Client: The target is virulence-associated protein A' from Dichelobacter nodosus: MAPQRMKNPPHPGLLIKSDLDGLGINITEAAKALDVTRAALSEIINGKRGISAKMAWKLSKAFTNSDPEFWLALQAKYDLSQVGEQCADKVRVLWQPSSLDNEGIEVNSSENKVK

The starting nanobody, numbered sequentially along its chain, is: QVQLQESGGGLVQAGGSLRLSCAASERTDNFNVMGWFRQGPGKEREFAAAIITIADYTYYADSVKGRFTISRDNDKNTVYLQMNSLKPDDTAVYYCAAIRNFLLALYFNPGHWDYWGQGTQVTVSS

The two are predicted to dock like this:
């Protein structure tokens, strides 16, 4: 069963801001610790810039109970929530599982050899 | 007001299993983290398991890793703790808890959790 999609997930920057506020760490201190400019971190926190793979690695070092995949997953869930399924309303189906039977021309294949 | 209500506790023999439920008064997606703490006789309340709801990313205390599984059903406003291979040392009051704001760095510390249930007793006999 596919994972349930979260509705209206927050931008990952807001989650970073919440952790910094809870730790009592200001944005200037956080930017130094992350080895990024204050401006770059501010753009992420304010939702104007997404989390890159490079930033995901830096965040995983700063918050050692996370990994880069976690931060990228947060960004991906946010990005999907911003566009919705209607962006694909005109897309034509090119393949679906039921076509595998047509490609399996060997229905009388090796499993019948033994009998 | 946010309410968390645990259920499913009870008496079980060592090696047995129990499933705890935590019903929340709102969707589990409304919290960034939900989890379970436990407090054994004469001990401090300790972290057991957590789930970060945005990605269903899970964390476990070393003492329960591999035996306990946290999960959630957002449609039912419920978090679960499946406890397998129970030992007498697992005897405790189990508390459901939640964090509204994301505190990834400090989830193991009970002082940083915003909402708490009343607890449910789990007793594991030999």
């Amino acid at each position: 069963m596919a994972p349930q999609r979260m509705k209206n997930p927050p931008h990952p920057g807001l989650l970073i801001k919440s952790d910094l506020d809870g730790l009592g760490i200001n944005i200037t201190e956080a930017a130094k610790a992350l080895d990024v400019t204050r401006a770059a971190l501010s753009e992420i926190i304010n939702g104007k810039r997404g989390i890159s793979a490079k930033m995901a690695w830096k965040l995983s070092k700063a918050f050692t109970n996370s990994d880069p995949e976690f931060w990228l997953a947060l960004q991906a869930k946010y990005d999907l929530s911003q566009v919705g399924e209607q962006c694909a309303d005109k897309v034509r189906v090119l393949w679906q599982p039921s076509s595998l039977d047509n490609e399996g021309i060997e229905v009388n294949s090796s499993e019948n050899k033994v009998k | 007001q946010v309410q968390l209500q645990e259920s499913g506790g009870g008496l079980v023999q060592a090696g047995g299993s129990l499933r705890l439920s935590c019903a929340a008064s709102e969707r589990t997606d409304n919290f960034n983290v939900m989890g379970w703490f436990r407090q054994g006789p004469g001990k401090e309340r300790e972290f057991a398991a957590a789930i970060i709801t945005i990605a269903d990313y899970t964390y476990y205390a070393d003492s329960v890793k591999g035996r306990f599984t946290i999960s959630r059903d957002n449609d039912k406003n419920t978090v679960y703790l499946q406890m397998n291979s129970l030992k007498p040392d697992d005897t405790a009051v189990y508390y459901c808890a939640a964090i509204r704001n994301f505190l990834l760095a400090l989830y193991f510390n009970p002082g940083h959790w915003d909402y708490w249930g009343q607890g449910t007793q789990v007793t594991v006999s030999s």

Consultant: Every structure and binding outcome here comes from a model, not from measurement.

Client: If we swap in Y57K/L104H, does the binder hold on any differently?

Consultant: Yes, it is predicted to lose hold. In the starting template, CDR2's Y57 hydrogen-bonds to target D67 and rests against F70, while CDR3's L104 nestles against target F70 and W71. Polar replacements may suit these aromatic surfaces poorly, but the variant has no reliable pose to check.

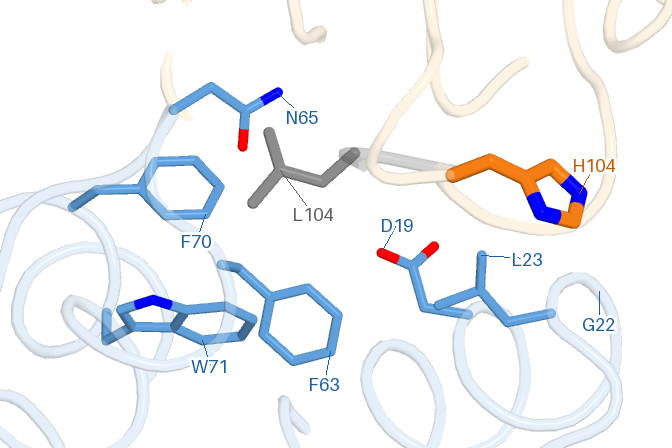
L104H laid onto the template's pose near target F63, F70 and W71, with the old side chain gray, the new orange and target residues blue. These views use one predicted model apiece and draw its polar contacts as dashes; the text goes by what most predictions agree on, which may be fewer bonds.

Client: Is Y57I/L103Y/L104H an improvement over the template?

Consultant: No, it's a predicted step backward, again with uncertain placement. Isoleucine cannot make Y57's side-chain hydrogen bond, and L103 had bonded to target D19 through its backbone. Both variants share L104H, making histidine a suspect, though both also remove Y57.

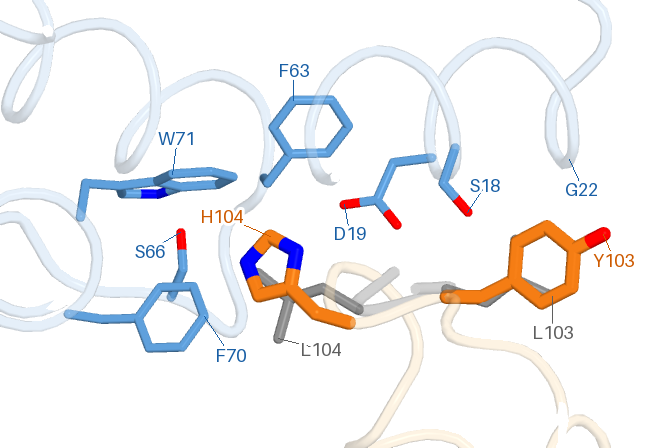
L104H and L103Y with target D19, F63, F70 and W71.

Client: In what direction, if any, would I54L/F102L move binding?

Consultant: Downward, in the prediction. The template's I54 leans on target L74, and F102 on target L15 and F70. Both replacements stay hydrophobic, so shape may matter, but the model settles on no dependable pose.

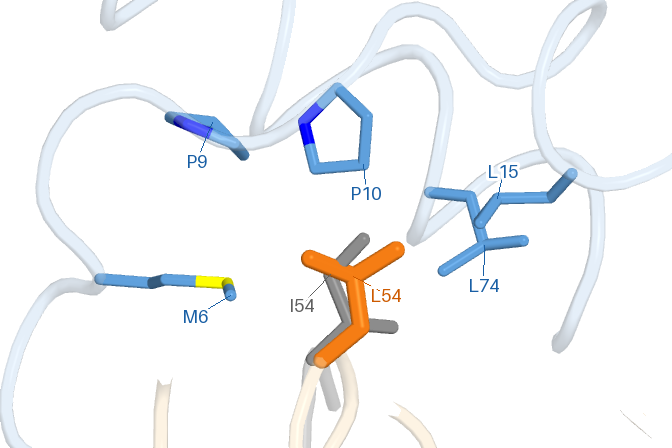
I54L laid onto the template's pose near target M6, P9 and L74.

Client: Would you label I54V/A55V/L103R a gain, a loss or neutral?

Consultant: A predicted gain, and it becomes the template. V54 keeps target L74 and adds M6 and K77. A55 only grazed target K77, whereas V55 sits against F70, A73 and L74 on a target helix. R103 gives up the backbone bond to target D19 and merely brushes it. Fuller hydrophobic packing by CDR2 is a plausible cause, though no edit is isolated.

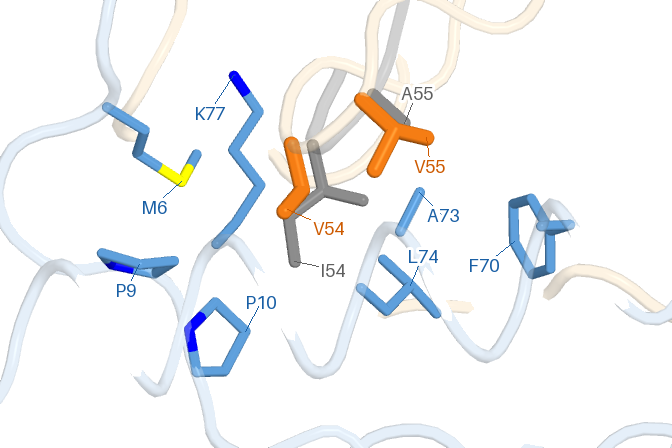
I54V and A55V with target M6, F70, A73, L74 and K77.

Client: What do you predict for target engagement with N32G/L104I?

Consultant: Probably much stronger engagement, so both edits carry forward. I104 keeps the backbone bonds to target D19 and N65, and its packing moves from N65 and F70 to the aromatic trio F63, F70 and W71. Binder F102 also picks up target P10. In CDR1, N32 only skimmed P10 and G32 makes no lasting contact. Isoleucine may fit better, but glycine could also help by letting the loops settle.

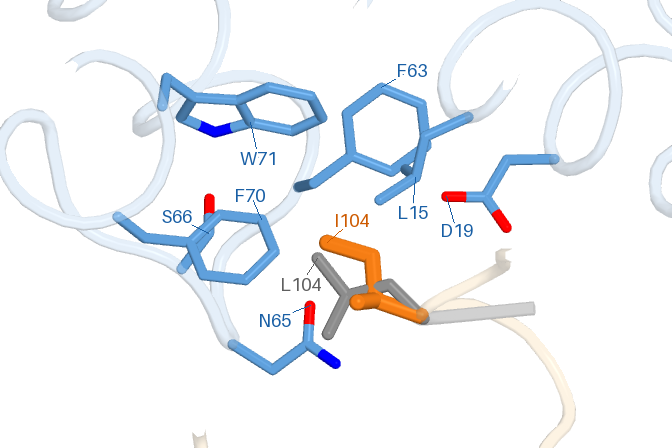
L104I with target D19, F63, N65, F70 and W71.

Client: Does swapping in F102I/R103F/I104V change the binder's hold?

Consultant: Yes, the predicted hold is far weaker. I102 still meets target P10 and L15 but loses the backbone bond to S18. F103, like the arginine, hardly engages. V104 keeps the aromatic trio, while binder D29 leaves target M6. Smaller side chains at 102 and 104 may fill their sites less well, but the contacts don't account for so large a drop.

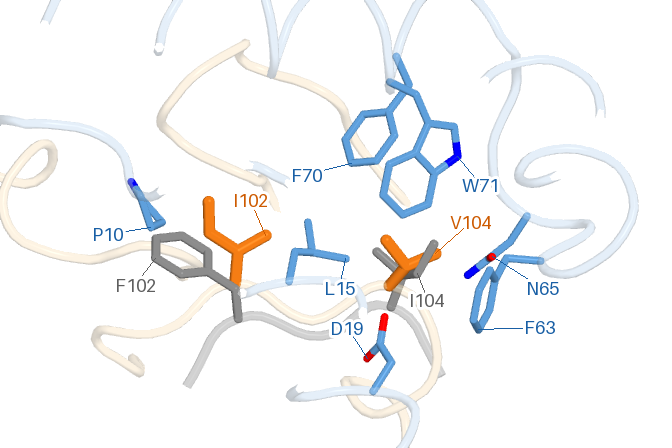
I104V and F102I with target P10, L15, F63, F70 and W71.

Client: Does Y57F/Y59S/A105L improve on the template?

Consultant: No, it's predicted to be on par, and the template stays. F57 keeps target F70 but lacks the hydroxyl that bonded to D67, and S59 gives up CDR2's bond to the target N65 backbone. A105 lay against target D19 and L23; in a shifted pose, L105 reaches F63, F70 and W71, while binder I104 loses F63. New packing may offset the lost bonds.

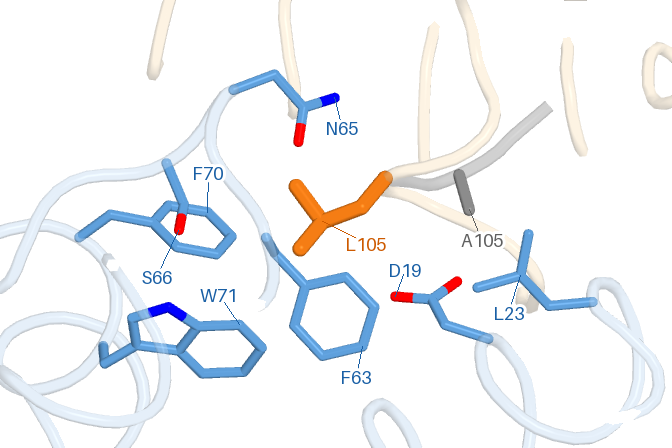
A105L with target D19, F63, F70 and W71.

Client: Which way, if any, would V54D/A105S move binding?

Consultant: Sharply downward, the model predicts. V54 lay against target L74 and K77, which D54 scarcely reaches. S105 trades packing on target L23 for F63 and adds a hydrogen bond to D19, while binder D29 and F102 lose target M6 and P10 respectively. A carboxylate probably suits the largely hydrophobic site at 54 poorly, even with a lysine nearby.

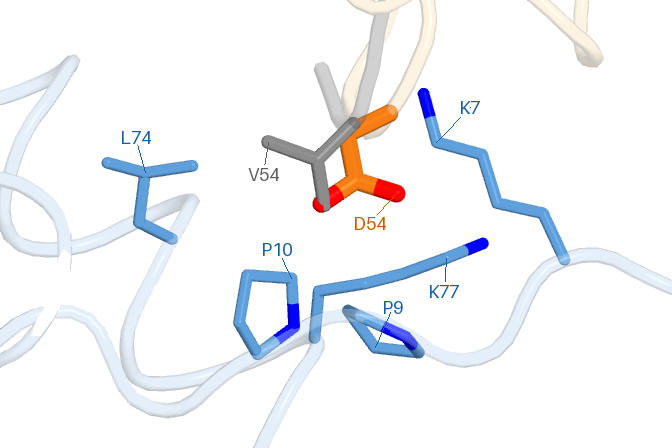
V54D with target P9, L74 and K77.

Client: Is V55A/R103L/I104L a gain, a loss or neutral?

Consultant: A large predicted loss. All three edits restore starting residues. A55 abandons valine's contacts with target F70, A73 and L74. L103 now rests on target D19, and L104 still reaches the aromatic trio, though binder F102 loses its bond to target S18. The vacated patch at 55 is the most visible explanation, but remains an inference.

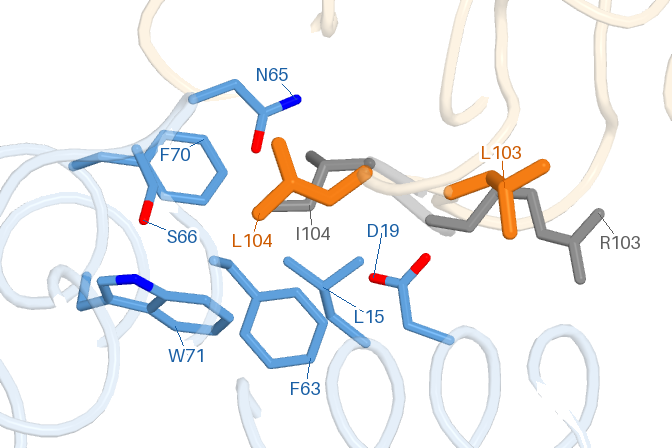
I104L and R103L with target D19, F63, F70 and W71.

Client: What is the consequence of V54L/D56S/Y57L for engagement?

Consultant: Probably much weaker engagement. L57 keeps target F70 but cannot bond to D67. L54 adds target P9, yet binder I52 loses target F70 and binder V55 exchanges target L74 for K77. Neither residue at 56 makes steady contact. The new leucines may unsettle CDR2's fit against the helix.

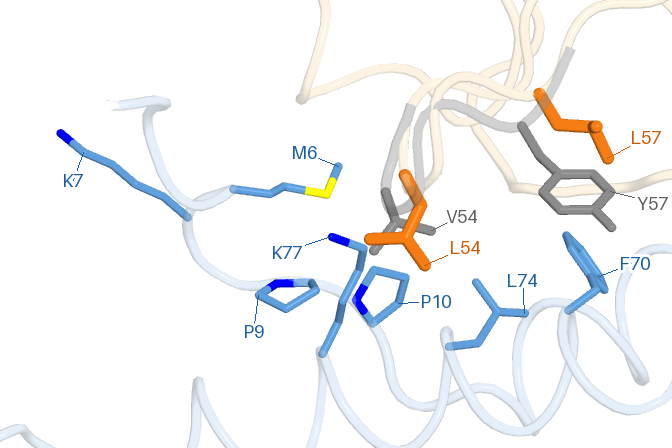
V54L and Y57L with target P9, F70, L74 and K77.

Client: With F102Y/I104T swapped in, does the binder hold on differently?

Consultant: Yes, it is expected to lose hold. Y102 reproduces phenylalanine's contacts with target P10, L15 and S18. T104 gains a hydrogen bond to target D19 and touches L15 but loses F63, and binder A105 leaves target L23. A hydroxyl among aromatic rings may cost more than the extra bond repays.

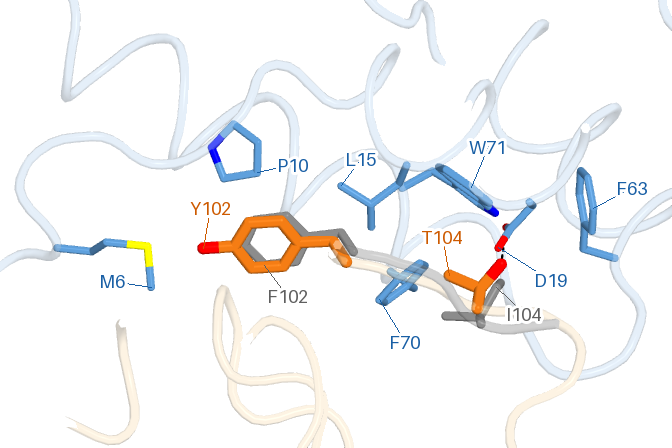
I104T and F102Y with target L15, D19, F63, F70 and W71.

Client: Is N30D/A105S/F108Q an improvement?

Consultant: Yes, a predicted improvement, and the new template. S105 gives up alanine's packing on target D19 and L23, but bonds to D19 through both backbone and hydroxyl. Binder I104 gains target S66, and binder Y107 bonds to target N65. Positions 30 and 108 make no steady contact before or after, though they could act indirectly. Serine's presence here also points to V54D as the earlier liability.

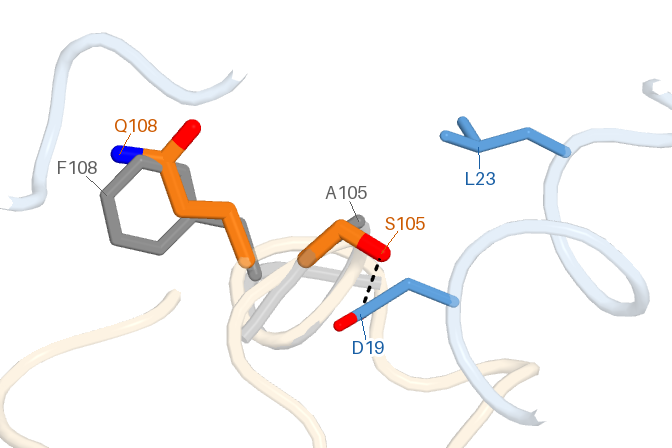
A105S and F108Q with target D19 and L23.

Client: In what direction would N101R/L106R/W113Y take binding?

Consultant: Steeply downward, by prediction. The template's L106 covers target G22 and L23, and R106 leaves them. R101 loses asparagine's faint touch on target S18, and 113 stays off the interface. Losing that hydrophobic cover is a likely contributor.

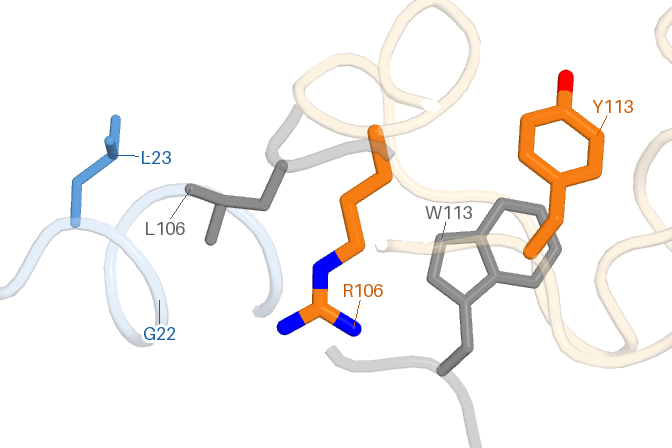
L106R and W113Y with target G22 and L23.

Client: How would you label N101S/I104K/S105A?

Consultant: A large predicted loss, with no trustworthy pose. Lysine brings a charge to the position where isoleucine met the target's aromatic trio, and alanine removes the hydroxyl that bonded to target D19. N101 had little contact to lose. Since earlier templates tolerate A105, I suspect the lysine most.

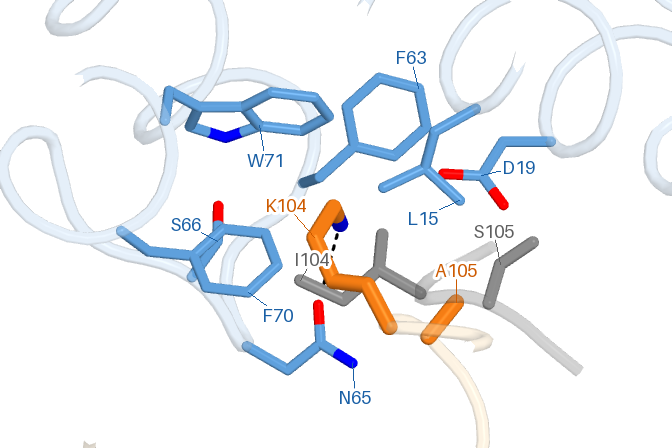
I104K and S105A with target D19, F63, F70 and W71.

Client: What do you predict for engagement with Y57K/I104F/S105T?

Consultant: Probably far weaker engagement. K57 still touches target F70, but tyrosine's hydrogen bonds to D67 and the F70 backbone are gone. F104 keeps the aromatic trio and spreads onto target L15 and D19. T105 retains both bonds to D19, while binder Y107 loses its bond to target N65. The missing bonds, or crowding by phenylalanine, may outweigh the added packing.

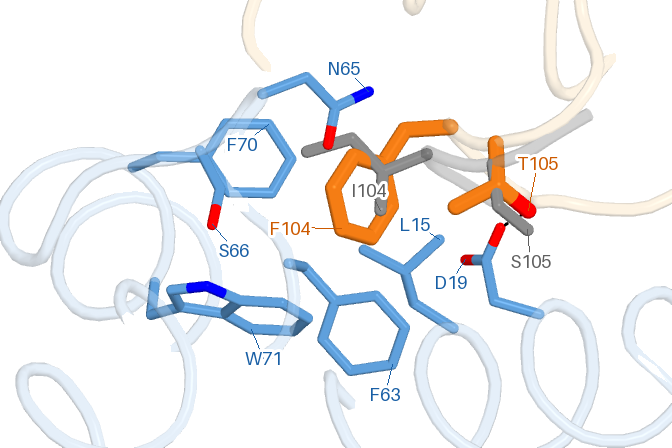
I104F and S105T with target L15, D19, F63, F70 and W71.

Client: Which design comes out best overall?

Consultant: The template carrying N30D/N32G/I54V/A55V/L103R/L104I/A105S/F108Q, predicted to bind far better than the start, with a confidently modelled interface: QVQLQESGGGLVQAGGSLRLSCAASERTDDFGVMGWFRQGPGKEREFAAAIITVVDYTYYADSVKGRFTISRDNDKNTVYLQMNSLKPDDTAVYYCAAIRNFRISLYQNPGHWDYWGQGTQVTVSS

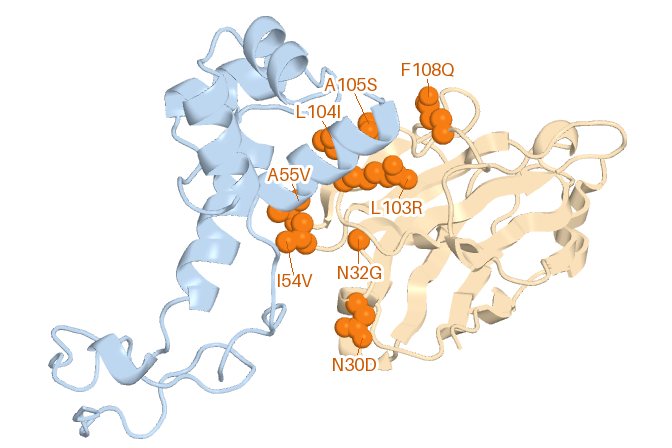
The final complex, with the target pale blue, the binder pale orange and side chains that differ from the start as orange spheres.

Client: So what does this target want from a binder?

Consultant: The predictions favor closely fitted hydrophobic side chains bordered by hydrogen bonds. In CDR3, that means isoleucine at 104 against target F63, F70 and W71, with its backbone bonded to D19 and N65. Around it, binder F102 covers target M6, P10 and L15, binder S105 bonds to target D19, binder L106 covers target G22 and L23, and binder Y107 bonds to target N65.

In CDR2, they favor compact valines at 54 and 55 around target L74, and tyrosines at 57 and 59 bonding to target D67 and N65, although one variant loses both tyrosines and stays level.

They disfavor variants with polar or charged side chains at 54, 104 or 106, alanine at 55, or a nonaromatic residue at 57 or 102. Even modest hydrophobic swaps at 54 and 104 can accompany large predicted losses. Because the edits always come in groups, these preferences are patterns across variants rather than isolated effects.